Design review: a minibinder against a lipocalin-like domain-containing protein from Pseudomonadota

Target sequence: MSAAANCHLIGRWRIVAADLWDRDYLDLVEPATITIGANGHGEIGFGAMQASLDLGYSPSMVFFRWAGCDEMDEVSGDGHAELLDDGVIEITFAYDSGDEAILKAKPETSSTAC

Starting binder, 66 residues: QSKEESNRRGKIIFRKILKLLREGKLTIEIFFELRDEVIQTVKDKKKLENAIFLFPKIYKRAKEQQ

A model of the two together, with the target as the first chain:
Amino acid sequence: MSAAANCHLIGRWRIVAADLWDRDYLDLVEPATITIGANGHGEIGFGAMQASLDLGYSPSMVFFRWAGCDEMDEVSGDGHAELLDDGVIEITFAYDSGDEAILKAKPETSSTAC
Amino acid sequence: QSKEESNRRGKIIFRKILKLLREGKLTIEIFFELRDEVIQTVKDKKKLENAIFLFPKIYKRAKEQQ
């Protein structure tokens, strides 16, 4: 509620880079995005991955559990995102299986987010 | 022959679809052949639902590459 209102990460973000996947993979099926909603929920999609986020907020970070599918497999994990000085967010996306990815995202200009 | 082996084989076929898409070699005819193979092979209902969700998106992307 008020914590979400003070969070600077709320919005829709275009994922543009990752340490584990190249740009061609990130956008393989659809443009890669992360959406950080004000209602405690979000979404992330990249490559063959699609997941829902369950969010906690601070002014410059969000923390989350995620659950979804990667190709055909049900997968889950946790992570966080941090707003950097240049307006980019850095996302740490960790699978319960042990792998961890660092992604970078920029504001998307779409007016229909949330 | 086990449910897990069938699902594993289906996943291999699904990954072939994604590999061909990434390489720009996924023709529409190959897409439908491999899609049908995934549908016939995967036994886990949830895994099949996840694949079916992606098939229209993969089709659209493959058409854009032609």
């Amino acid at each position: 509620m008020s914590a979400a209102a003070n969070c600077h990460l709320i919005g829709r973000w275009r994922i543009v880079a990752a340490d584990l996947w190249d740009r061609d993979y990130l956008d393989l099926v659809e443009p890669a995005t992360i959406t950080i909603g004000a209602n405690g929920h979000g979404e992330i999609g990249f490559g063959a991955m699609q997941a829902s986020l369950d969010l906690g907020y601070s002014p410059s970070m969000v923390f989350f559990r995620w659950a979804g599918c990667d190709e055909m497999d049900e997968v889950s994990g946790d992570g966080h995102a941090e707003l950097l000085d240049d307006g980019v967010i850095e996302i740490t996306f960790a699978y319960d299986s042990g792998d961890e990815a660092i992604l970078k995202a920029k504001p998307e200009t779409s007016s229909t987010a949330c | 022959q086990s449910k897990e082996e069938s699902n594993r084989r289906g996943k291999i076929i699904f990954r072939k679809i994604l590999k061909l898409l990434r390489e720009g070699k996924l023709t529409i005819e190959i897409f439908f052949e491999l899609r049908d193979e995934v549908i016939q092979t995967v036994k886990d209902k949830k895994k099949l639902e996840n694949a079916i969700f992606l098939f229209p998106k993969i089709y659209k992307r493959a058409k854009e590459q032609q």

The site is acidic, with exposed hydrophobic side chains among the charges. One stretch of the target presents Y25, L28 and V29 between D22 and E30, and another presents C69 and M72 alongside E71, D73 and E74. The binder meets them mainly with helices 1 and 3.

All structures and binding changes here are computed, and none is measured in the lab. Each design is made from the best binder so far, called the parent, and substitutions always refer to the binder.

1. L18R and R61W alter both helices. In helix 1, L18 rests against target L28 and E71, while in helix 3, R61 hydrogen-bonds to the backbone of target D27 and L28. The short version for this pair: likely much worse binding. No reliable bound structure emerges, and the parent stays. A charge at a hydrophobic contact may be costly, but its effect cannot be separated from that of the bulky tryptophan.

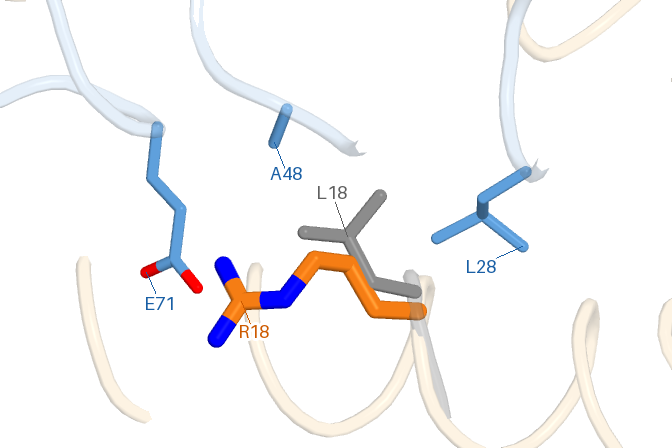
L18R, laid onto the parent's pose near target L28, A48 and E71, with the old side chain gray, the new one orange and target residues blue. Throughout, dashed lines are the polar contacts of just the one model drawn; only those that persist from model to model count as bonds in the text.

2. V42E and A51Y replace a loop valine and a helix 3 alanine that both touch target M72. This design is predicted to underperform the parent and is dropped. Its placement is uncertain, though either a carboxylate or a large ring could disturb the nonpolar seat for that methionine.

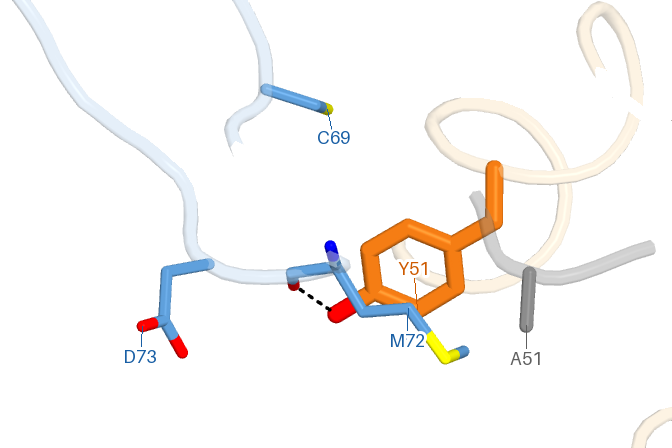
A51Y with target C69, M72 and D73.

3. K46H changes a helix 3 lysine that lies against target E74. Next to the parent, the variant is expected to bind about equally well. Histidine keeps the contact and adds a hydrogen bond to the same glutamate, so one polar partner seems as good as the other. The binder keeps K46.

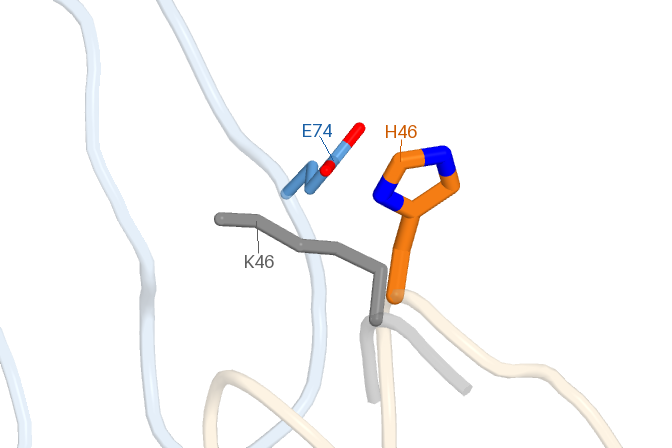
K46H beside target E74.

4. K47Q and R61L remove two positive charges from helix 3. K47 touches target M72 and forms a salt bridge with target D73, and R61 bonds to the target backbone at D27 and L28. This pair versus the parent: far weaker in the prediction. The binder has no dependable placement, and neither substitution is kept. Losing the salt bridge on so acidic a surface is one plausible cause.

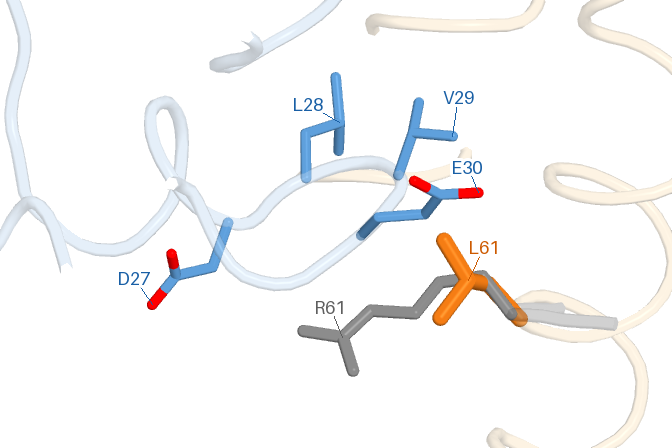
R61L, laid onto the parent's pose, with target D27, L28, V29 and E30.

5. I52Q and A61's introduction by R61A both fall in helix 3, where I52 has no lasting target contact and R61 makes its backbone hydrogen bonds. Adding them should make binding tighter, and this design becomes the parent. Q52 also stays clear of the target, A61 sits against target V29, and binder L54 now reaches target E71. A small side chain at 61 may let the helix settle better, although an indirect contribution from Q52 remains possible.

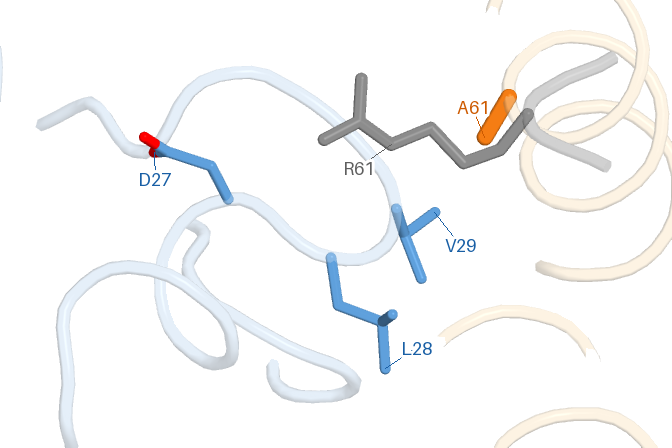
R61A with target D27, L28 and V29.

6. L21Y and A51R enlarge two nonpolar residues: L21 in helix 1, which touches target L28, and A51, which touches target M72. Set against the parent, the variant's computed binding is far inferior, and it is discarded. There is no trustworthy complex to inspect. Both large replacements for A51 appear in losing designs, which suggests little room there, but neither is tested alone.

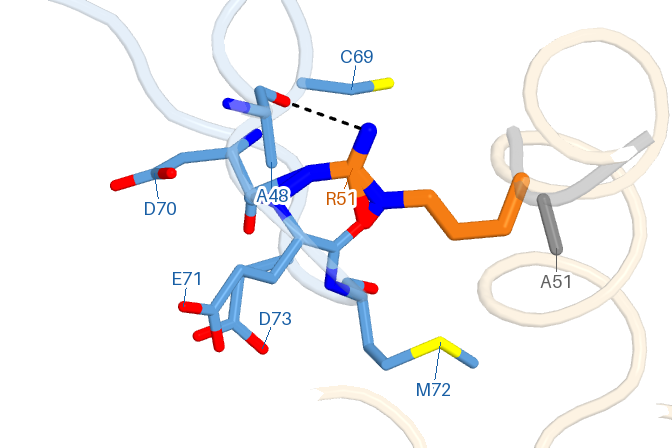
A51R with target A48 and C69 through D73.

7. L18F and F53V change the leucine against target L28 and E71 and a helix 3 phenylalanine against target Q50. In short, binding is likely worse, so the parent stands. F18 keeps the leucine's contacts and adds target A48, but V53 loses touch with the target and binder I58 leaves target V29. Lost packing along helix 3 may outweigh anything the new ring offers.

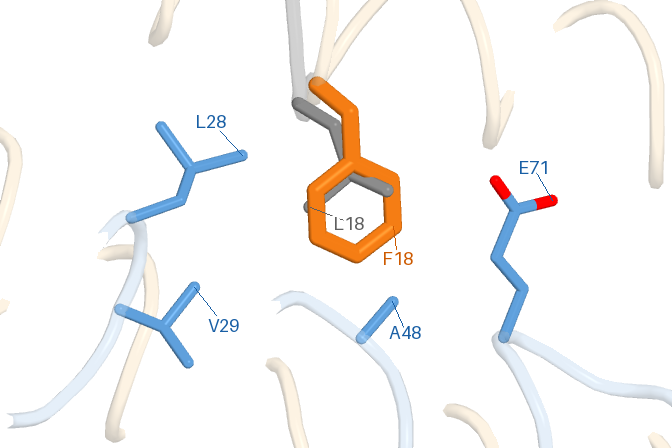
L18F among target L28, V29, A48 and E71.

8. L21H and K57E replace the leucine on target L28 and a helix 3 lysine that lies along target V29 and E30, forming a salt bridge with the latter. The binder carrying both is predicted to fall far short of the parent and is set aside. Its position on the target is unresolved. Repulsion between the new glutamate and target E30 is a reasonable suspect, as is the more polar side chain at 21.

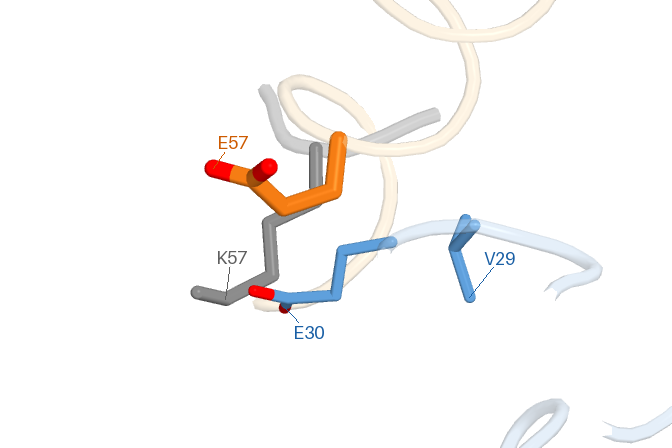
K57E beside target V29 and E30.

9. R22Y replaces a helix 1 arginine that forms a salt bridge with target D22 and leans on target Y25 and L28. Next to the parent, this variant is modelled to bind far better, and it becomes the new parent. Tyrosine hydrogen-bonds to target D22 and packs against target D22, D24, Y25 and L28, while binder I58 loses its contact with target V29. The ring probably covers this patch more fully than a flexible arginine, while still offering the aspartate a polar partner.

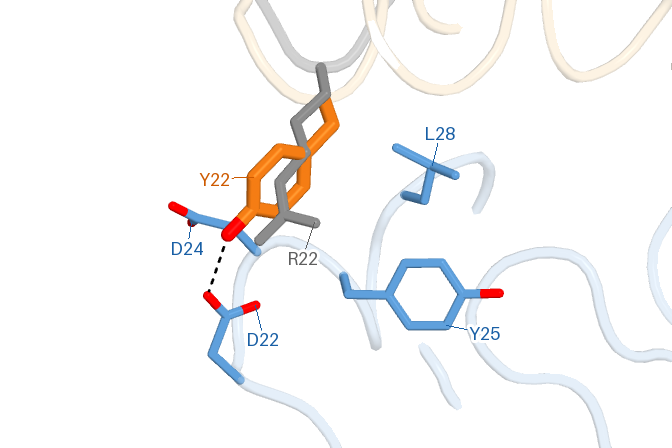
R22Y with target D22, D24, Y25 and L28.

10. N50Y and K57W put aromatic rings on helix 3. N50 touches target C69 and M72 and hydrogen-bonds to the latter's backbone, and K57 pairs with target E30. These substitutions versus the parent: predicted to be much weaker, so neither is carried forward. Both rings keep the old packing partners, but the hydrogen bond and salt bridge disappear, and binder L54 parts from target E71. The lost charge pair or crowding by the rings could be responsible.

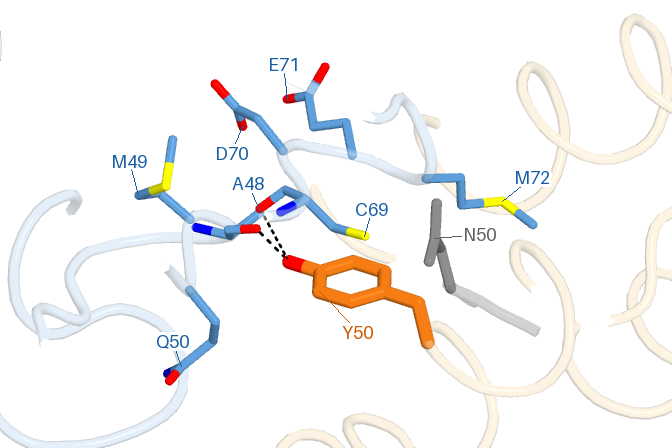
N50Y with target A48 through Q50 and C69 through M72.

11. L54W enlarges a helix 3 leucine whose only steady contact is target E71. Adding it should tighten binding, and the design takes over as parent. Tryptophan spans target V29, A48, M49, Q50, C69 and E71 and hydrogen-bonds to the backbone of that glutamate. Binder L18 also gains target A48. The indole appears to fill a hollow between the two stretches of the site that leucine leaves largely empty.

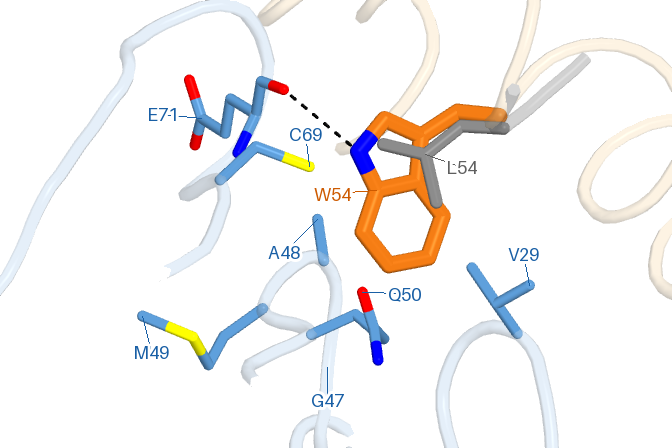
L54W with target V29, G47 through Q50, C69 and E71.

12. W54I and A61R exchange that tryptophan for a branched aliphatic residue and restore arginine where alanine touches target V29. Against the parent, predicted binding is far inferior, and both are rejected. I54 reaches only target V29 and A48, and binder L18 loses target A48. R61 regains its backbone bonds to target D27 and L28. Emptying the hollow probably hurts, and the arginine may add to the loss.

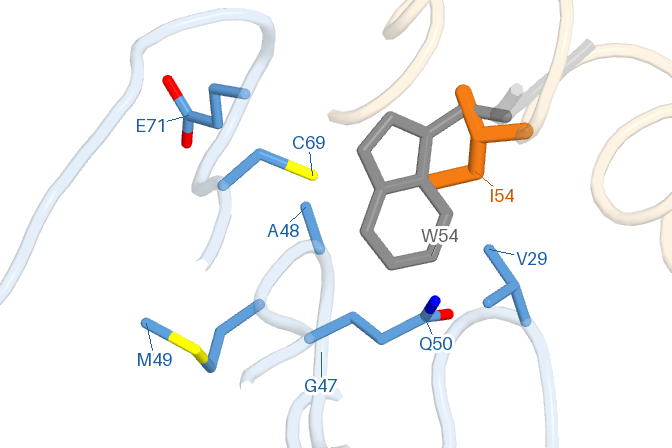
W54I with target V29, G47 through Q50, C69 and E71.

13. N50M replaces the asparagine that touches target C69 and M72 and bonds to the target backbone. The short version: likely no change, and N50 stays. Methionine gives up the hydrogen bond but extends its packing to target D73 and E74. Binder K47 trades its packing against target M72 for a bond to that residue's backbone, and binder K46 loses target E74. The gains and losses seem to cancel.

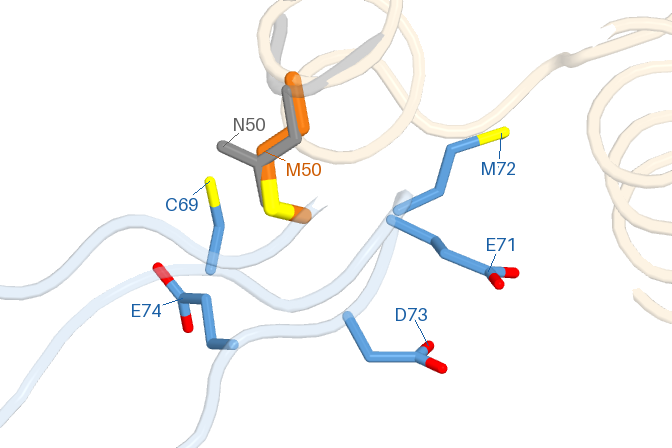
N50M with target C69 and E71 through E74.

14. K47W and W54F change the lysine on target M72 and D73 and the tryptophan in the central hollow. This design is expected to underperform the parent, which is retained. W47 still touches target M72 but cannot form the salt bridge, and binder K11 shifts its packing from target M72 to D73. F54 keeps most of the indole's contacts but loses target E71, including the backbone bond. Either missing polar interaction could explain the decline.

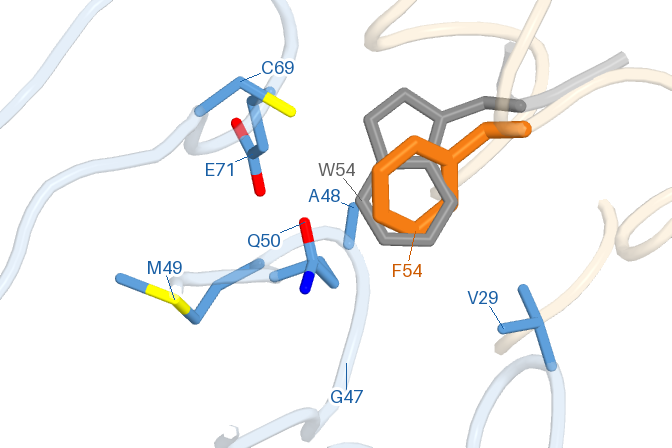
W54F with target V29, G47 through Q50, C69 and E71.

15. F14D replaces a helix 1 phenylalanine lying against target E71 and M72. Next to the parent, the variant is predicted to bind far worse, so F14 remains. Aspartate makes no stable contact with the target. The cost probably comes from stripping away hydrophobic cover and bringing a negative charge toward an acidic loop.

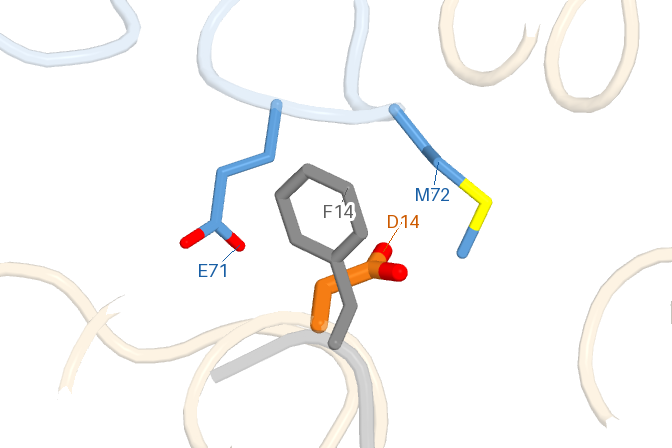
F14D beside target E71 and M72.

16. L18I moves the branch point of a side chain that touches target L28, A48 and E71. L18I versus the parent: about equivalent in computed binding, and leucine is kept. Isoleucine touches only target L28, which suggests that the other two contacts contribute little.

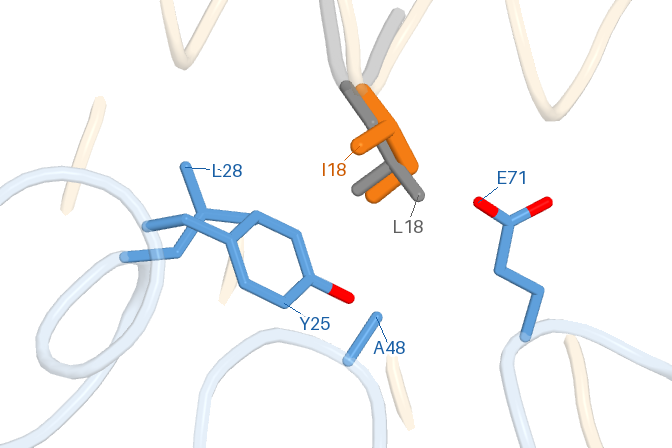
L18I with target Y25, L28, A48 and E71.

The best binder overall is design 11, which carries R22Y, I52Q, L54W and R61A. It is predicted to bind far better than the starting binder, and its interface is modelled with confidence.

Final sequence: QSKEESNRRGKIIFRKILKLLYEGKLTIEIFFELRDEVIQTVKDKKKLENAQFWFPKIYKAAKEQQ

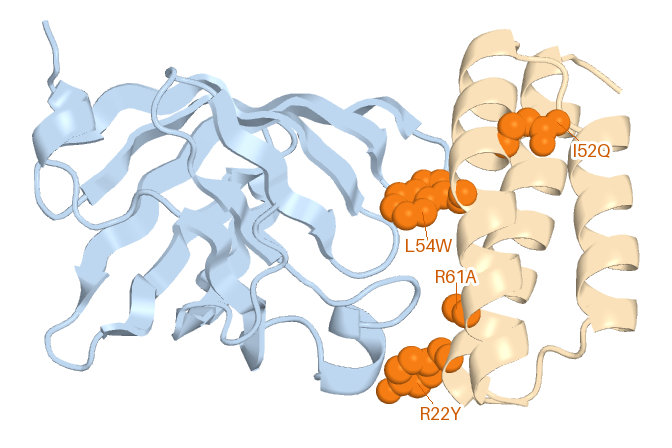
The final complex, with the target pale blue, the binder pale orange and side chains that differ from the start as orange spheres.

The predictions favor aromatic side chains at three binder positions, each supported by a single substitution. F14 covers target E71 and M72, Y22 lies on the target patch of D22, D24 and Y25, and W54 occupies the space between target V29, A48 and C69. The last two combine broad packing with a hydrogen bond.

Around them, the favored designs keep aliphatic residues at binder positions 18 and 21 against target L28, V42 and A51 against target M72, F53 against target Q50, and a small residue at 61 against target V29. Binder K11, R15, K47 and K57 pair with the target's acidic side chains. This evidence is softer, since most of it comes from paired substitutions, and K11 and R15 are never varied. Isoleucine at 18, histidine at 46 and methionine at 50 are tolerated without predicted gain.

The predictions argue most directly against aspartate at binder position 14. With less certainty about individual causes, they also disfavor acidic residues at 42 and 57, bulk at 51, a smaller side chain at 54, and giving up the lysines at 47 and 57.